The target is a tail assembly chaperone from an unclassified Weaselvirus, possibly just one domain of it: MKNIALMKQIRERITNDPNSLDMDIWSNDCGTVACIAGHAGIIEKEVVYWSSAYTMTPITDESWTELGARLLGVDEETADFWFHETDNQGALEILDAFIAGEEIDILEVVRETKARQWLEFSDALDEDFDA

Our starting binder is an antibody Fv: VH: EVQLVQSGGGLVQPGRSLRLSCTASGFFFYDYAMSWVRQAPGKGLEWVGFINEKSSGYTTEYAASVKGRFTISRDDSKSIAYLQMNSLKTEDTAVYYCTRGENIYSYWGQGTLVTVSS VL: DVVMTQSPLSLPVTPGEPASISCRSSQSLLGNNGYHALDWYLQKPGQSPQLLIYLDSIRYSGVPDRFSGSGSGTDFTLKISRVEAEDVGVYYCMQTLQIPSYTFGPGTKVDIK

Co-folded model of the target and the binder:
Amino acid sequence: MKNIALMKQIRERITNDPNSLDMDIWSNDCGTVACIAGHAGIIEKEVVYWSSAYTMTPITDESWTELGARLLGVDEETADFWFHETDNQGALEILDAFIAGEEIDILEVVRETKARQWLEFSDALDEDFDA
Amino acid sequence: EVQLVQSGGGLVQPGRSLRLSCTASGFFFYDYAMSWVRQAPGKGLEWVGFINEKSSGYTTEYAASVKGRFTISRDDSKSIAYLQMNSLKTEDTAVYYCTRGENIYSYWGQGTLVTVSS
Amino acid sequence: DVVMTQSPLSLPVTPGEPASISCRSSQSLLGNNGYHALDWYLQKPGQSPQLLIYLDSIRYSGVPDRFSGSGSGTDFTLKISRVEAEDVGVYYCMQTLQIPSYTFGPGTKVDIK
């Protein structure tokens, strides 16, 4: 069962500080910038800083994906796509849909993420390599 | 169920190389660091090193006794961790274990004996 | 490097009686998160090691509650409230606070008298 209360807390943190969301990392050292699963772990106090890793890590023997899935109440396949395959825009789209109780096609959000990444790559190419 | 099945190992002469494999199943391999621990015959456990998961940049760390000679790598598409051992010495003779995790070792392979002898 | 020591190195036991194993580190294992980076492993004869306790006092899933860990700073203890025949083997503590080298203690061999 989805943990809507926690999702709302995460959404509030991101609304209050949009730079706090970064889907390219689990969490920074102080827990002020994180992905969706990272915010969940920080709010629930199930992550700790390890000096050897110089980053926040789950307290339990769970991976970040497993921790996020458990805390947010989503299956691990959904969590895998959400946490690994979406950018900030896609991650928020999924979060907002879950909070609203709306159905969302996770794979389509992933496809849209990859399309944005491809467009960014294509736009970065200023010259014709065939010339 | 989580399984770590090791392969490789054997008898080699000093100065030679050997690669150990650790095939994982039952969990999302790409989410976990993988570590190697060895145990010389009749001796205690000695940490060898680890390789972090993709999201942590695949960083590696090694014990001083093996740094520069051993390389830990992984192939996430095959769920295999590797220990490449070069310039082997007789003091490298041990049972080598792979284990899941960077610092909390909840699952271990069955161990692979490496004997370095003239 | 953090040096780990254990006491005793050999511990003969009678089933049903308590047992206690000490582990000491050359430096504090207290992390900035308030947890001690000290784990306990058991290696039964002929087997791979198995995790018993992590972060000083957290019992790993499936480990019987007769095992408990405690300690602080540099001094740590593993207790077995009532030893069973299946508990024989070598017990290792391990520190995971400092890179590049995590270190194990030398082991405590627990045997039936």

The site we will look at combines a strand region, V48 to P58 with a turn at S51 to A53, a loop from I59 to S63, and helical residues including T65, E66, D80 and H84. W26 contributes from another loop. Binder residues carry H: for the heavy chain or L: for the light chain, and target residues have no prefix. Numbering runs sequentially along each chain.

Nothing here was measured: every structure and every effect on binding is a computational prediction. We compare each variant with the best design so far, the incumbent. Initially that is the starting Fv, which the modelling cannot place confidently on the target.

We begin with H:Y30E + L:Y102F, and computed binding goes down. An aromatic ring in CDR-H1 becomes an acid, and a tyrosine in CDR-L3 loses its hydroxyl. Neither design has a reliable pose, so we have no contacts to explain the drop.

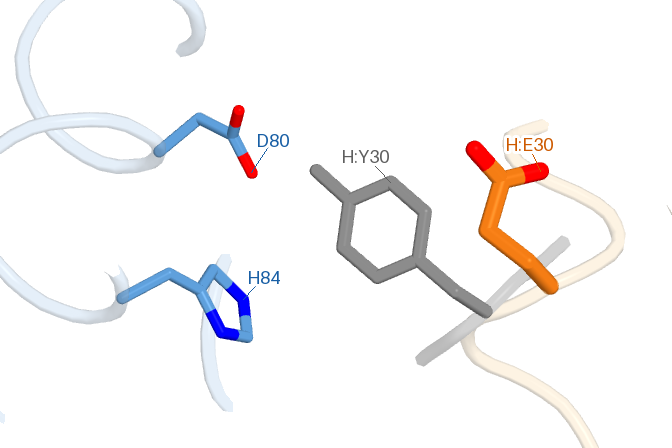
H:Y30E is shown near target D80 and H84, with the old side chain gray, the new one orange and target residues blue, as in all the close-ups. Only one of the repeated predictions is pictured each time, with dashes for its possible hydrogen bonds; a bond that most other predictions lack is treated as absent in the text.

With H:Y30H + H:D31G, predicted affinity decreases. This shrinks one CDR-H1 ring and removes the neighboring acidic side chain, which may also loosen the backbone. The placement remains uncertain, and we cannot separate the two effects.

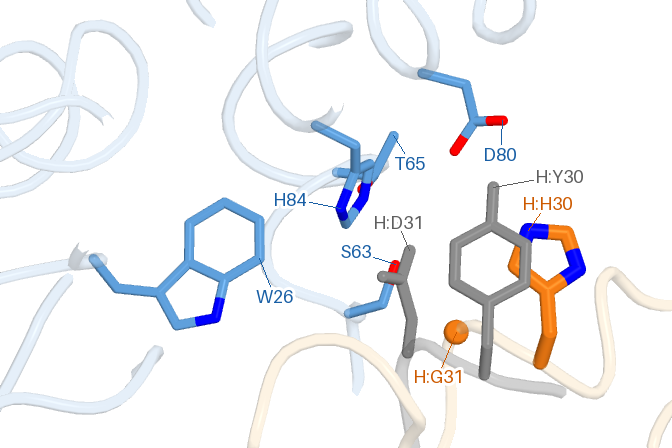
H:Y30H + H:D31G is shown with target W26, S63, T65, D80 and H84.

The variant H:N103Y + L:Y54L is expected to be a weaker binder. CDR-H3 gains an aromatic ring while the light framework loses one. Again, there is no trustworthy complex from which to read a cause.

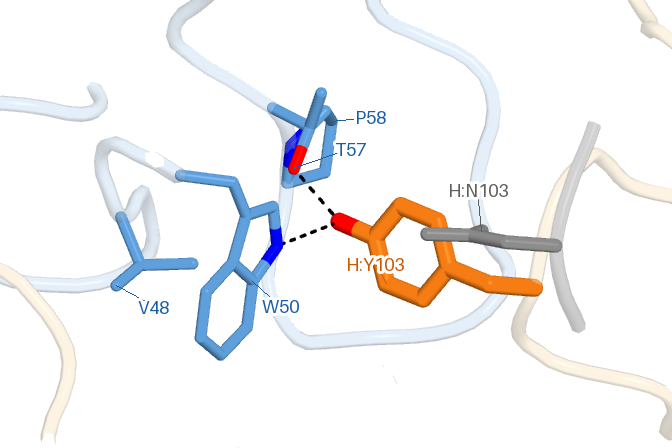
H:N103Y is shown with target V48, W50, T57 and P58.

Now take H:D31Y alone: computed binding goes down. This time we can assign the loss to a single mutation, a small acid replaced by a large ring. The pose is still unresolved, so the structural reason is unknown.

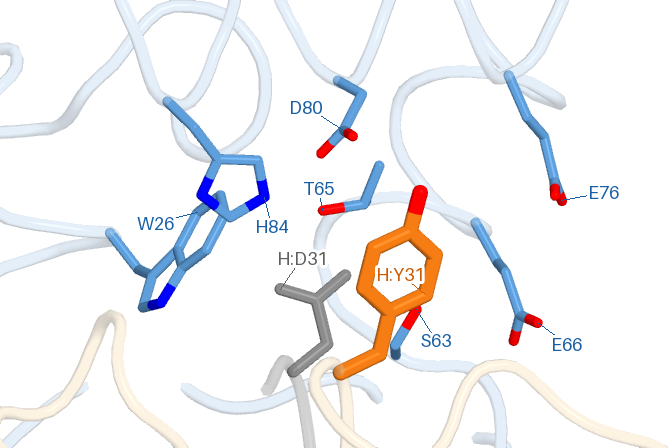
H:D31Y is shown with target W26, S63, T65, E66, E76, D80 and H84.

For H:Y32W + H:N103D, predicted affinity increases, and a credible pose appears. In CDR-H1, H:W32 lies against D61, E62 and S63, while H:D103 in CDR-H3 makes no consistent target contact. The broad indole may help seat the antibody on that loop, but the aspartate could act indirectly, so the credit belongs to the pair. Both mutations enter the incumbent.

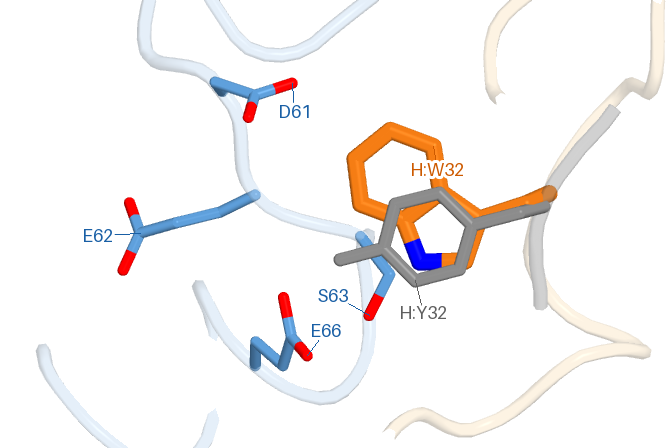
H:Y32W is shown with target D61, E62, S63 and E66.

Adding H:S56F sends computed binding up. The serine in CDR-H2 had no lasting contact, whereas phenylalanine reaches W26 and T55. Nearby, H:S55 gains a hydrogen bond to W26. Covering a tryptophan with a nonpolar ring is a plausible source of the gain, even though H:D31 now sits near the like charge of D80. We keep H:F56.

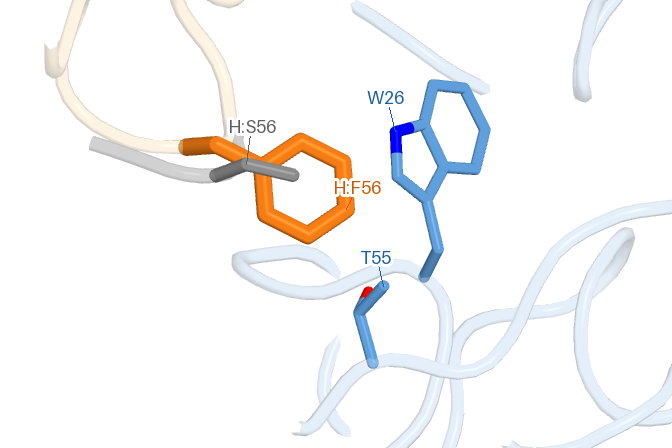
H:S56F is shown with target W26 and T55.

L:A37M leaves predicted affinity essentially unchanged. Alanine at this CDR-L1 position already rests against W50, and methionine does the same. H:D103 gains contact with W50, but L:N33 loses its own, and H:S55 stops packing against W26. The extra length seems only to redistribute contacts, and the incumbent stays.

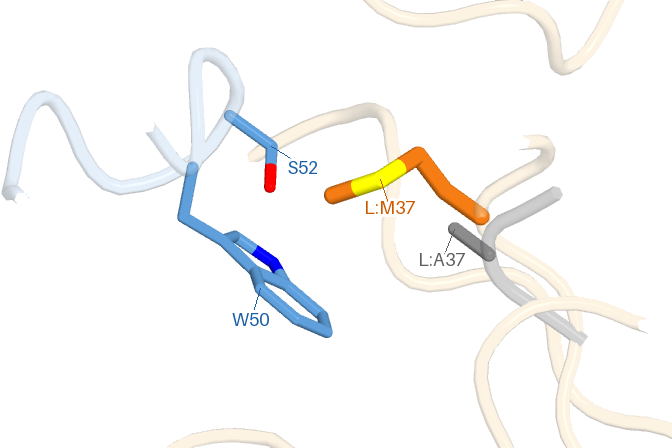
L:A37M is shown with target W50 and S52.

With L:I99V, computed binding holds about level. The isoleucine in CDR-L3 only grazes S52; the shorter valine packs against it and forms a backbone-to-backbone hydrogen bond. H:E102 also meets A53, and the close approach of H:D31 to D80 disappears. These changes look favorable, yet bring no clear predicted gain, so we retain isoleucine.

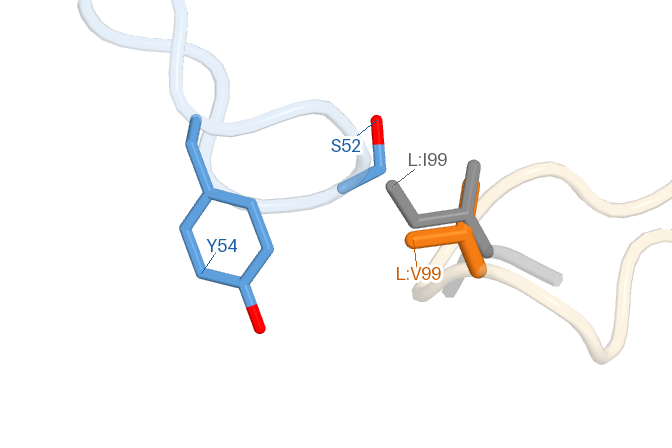
L:I99V is shown with target S52 and Y54.

Next is H:R100Y, which is expected to be a far weaker binder. This CDR-H3 arginine forms a salt bridge with D61. Tyrosine cannot supply the positive charge, and the whole complex loses its dependable pose. We can infer that the charge pair is an anchor, although arginine may also support its own loop. H:R100 stays.

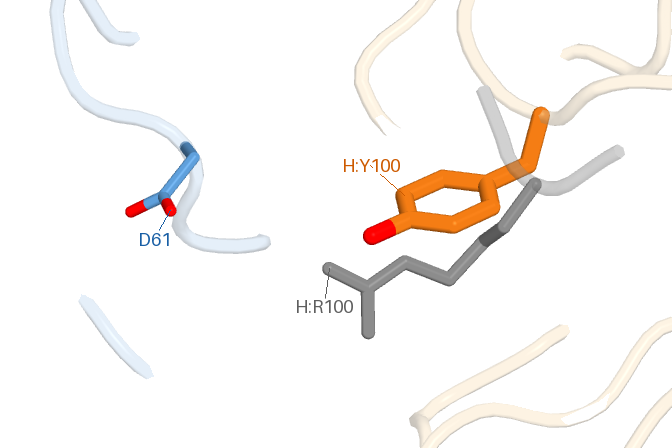
H:R100Y is shown with target D61.

Predicted affinity increases with H:W32H + L:N32S. Where tryptophan spread across D61 to S63, histidine packs on S63 and hydrogen-bonds to E66. In CDR-L1, asparagine only brushed Y49 and S51, whereas serine hydrogen-bonds to S51. H:I104 and H:S106 also close onto D61, and L:Y54 onto I59. Smaller polar side chains may let these surfaces settle together, though neither mutation is tested alone. The pair is carried forward.

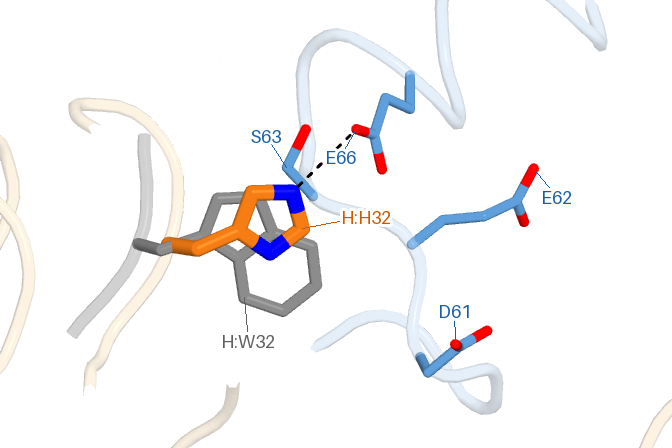
H:W32H is shown with target D61, E62, S63 and E66.

When we try L:S32M + L:N33W, computed binding goes down. Methionine trades the hydrogen bond to S51 for packing on V48, Y49 and M56. L:N33 had touched V48 and W50 and hydrogen-bonded to the Y49 backbone; tryptophan instead touches K45 and V48 and bonds to the V47 backbone. L:Y35 loses W50 and picks up I59, which L:Y54 gives up. Even with new heavy-chain contacts at T60 and D61, the added bulk seems to pull CDR-L1 off a better fit around W50. The incumbent stands.

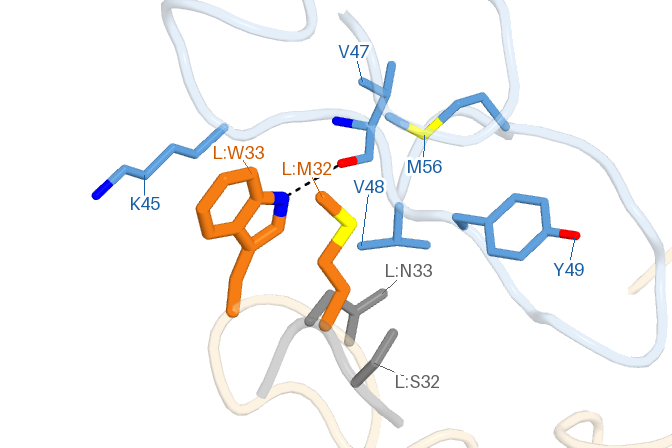
L:S32M + L:N33W is shown with target K45, V47, V48, Y49 and M56, with the old binder laid onto the new pose.

For L:G31Q + L:Y35W, predicted affinity decreases sharply. Glycine was only just in reach of W50, and glutamine now hydrogen-bonds to the side chain and backbone of S51, while L:S32 loses its bond there. Tryptophan keeps the tyrosine's contact with V48 but not with W50. L:N33 and L:A37 leave W50 too, although H:D103 gains it. The likely cost is disrupted CDR-L1 packing around that indole, and either mutation could be responsible. We keep neither.

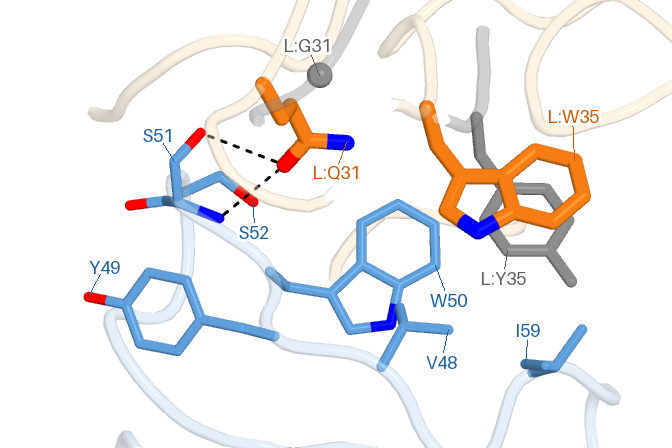
L:G31Q + L:Y35W is shown with target V48, Y49, W50, S51, S52 and I59.

H:I104R is expected to make a stronger binder. The isoleucine in CDR-H3 lay against acidic D61. Arginine hydrogen-bonds to T57 and to the backbone of P58 and I59, a natural use for a long side chain ending in hydrogen-bond donors. Notice that it forms no salt bridge. Elsewhere, H:F28 settles onto S63, T65 and E66, and H:D31 is no longer close to D80. These gains apparently outweigh the loss of the H:H32 bond to E66 and of H:S106 packing on D61. This becomes the incumbent.

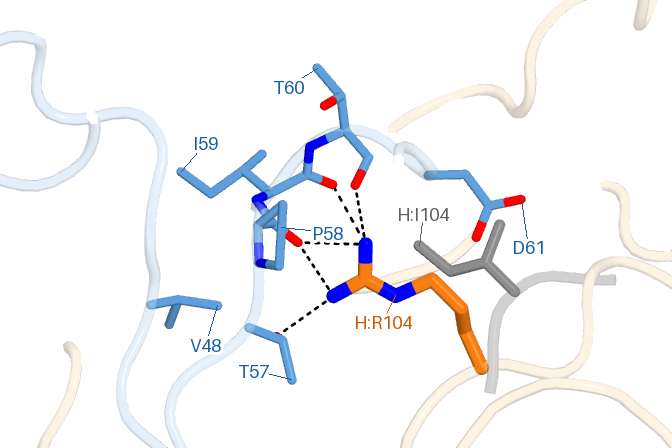
H:I104R is shown with target V48, T57, P58, I59, T60 and D61.

With H:D31W + H:H32W, computed binding falls steeply. H:D31 had packed against W26 and S63 and hydrogen-bonded to T65, H84 and the backbone of W64 and T65. H:H32 had both packed on and bonded to S63. With two tryptophans, the pose is no longer reliable. Position 32 accommodated tryptophan earlier, so losing the aspartate's network is a reasonable suspect, as is crowding between adjacent indoles. The pair is set aside.

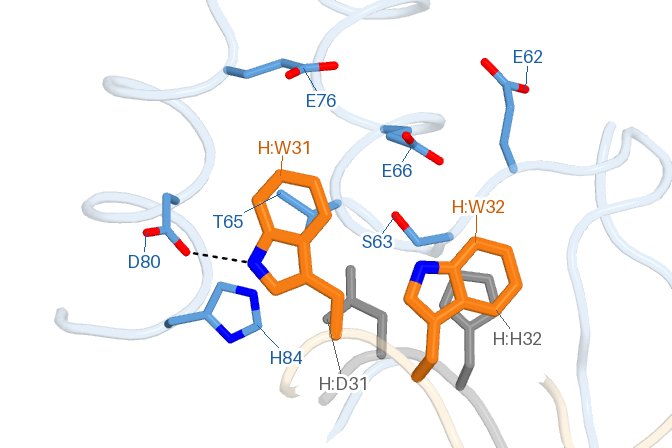
H:D31W + H:H32W is shown with target E62, S63, T65, E66, E76, D80 and H84.

The best design overall therefore carries H:Y32H + H:S56F + H:N103D + H:I104R + L:N32S. Its predicted binding is far better than that of the start, with moderate confidence in the modelled interface.

Here is its sequence: VH: EVQLVQSGGGLVQPGRSLRLSCTASGFFFYDHAMSWVRQAPGKGLEWVGFINEKSFGYTTEYAASVKGRFTISRDDSKSIAYLQMNSLKTEDTAVYYCTRGEDRYSYWGQGTLVTVSS VL: DVVMTQSPLSLPVTPGEPASISCRSSQSLLGSNGYHALDWYLQKPGQSPQLLIYLDSIRYSGVPDRFSGSGSGTDFTLKISRVEAEDVGVYYCMQTLQIPSYTFGPGTKVDIK

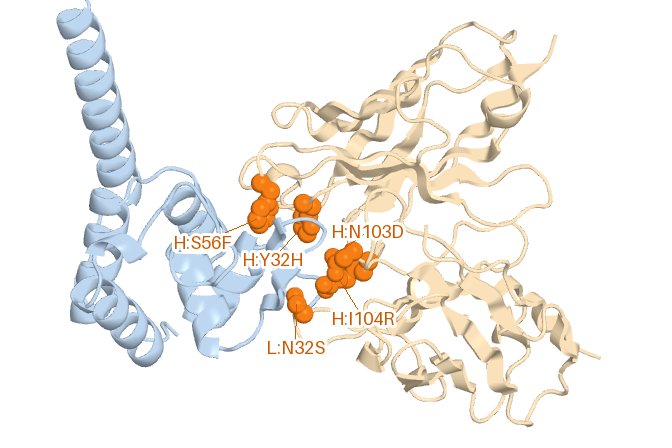
The final complex is shown with the target pale blue, the binder pale orange and side chains that differ from the start as orange spheres.

So what does this target want? Along T57 to D61, the predictions favor arginines: H:R100 to pair with D61, and H:R104 to donate hydrogen bonds to T57 and the following backbone. Near W26 and T55, they favor an aromatic ring at H:56. These three choices have the clearest support, because each was tested alone.

Toward S63 and the helices, the models favor compact polar residues at H:D31 and H:H32, beside H:F28 for packing and H:Y30 for a hydrogen bond to D80. Every variant replacing H:Y30 or H:D31 lowered predicted binding, though mostly in pairs and without a reliable pose. Around V48 and W50, they favor preserving the fit of L:N33, L:Y35 and L:A37, with H:D103 bonding to W50 and a small residue at L:32.

The predictions argue against removing the charge that faces D61, and against crowding CDR-H1 or CDR-L1 with pairs of larger side chains. Added bulk helped most clearly where it reached a new surface, and fared poorly where it displaced an existing fit.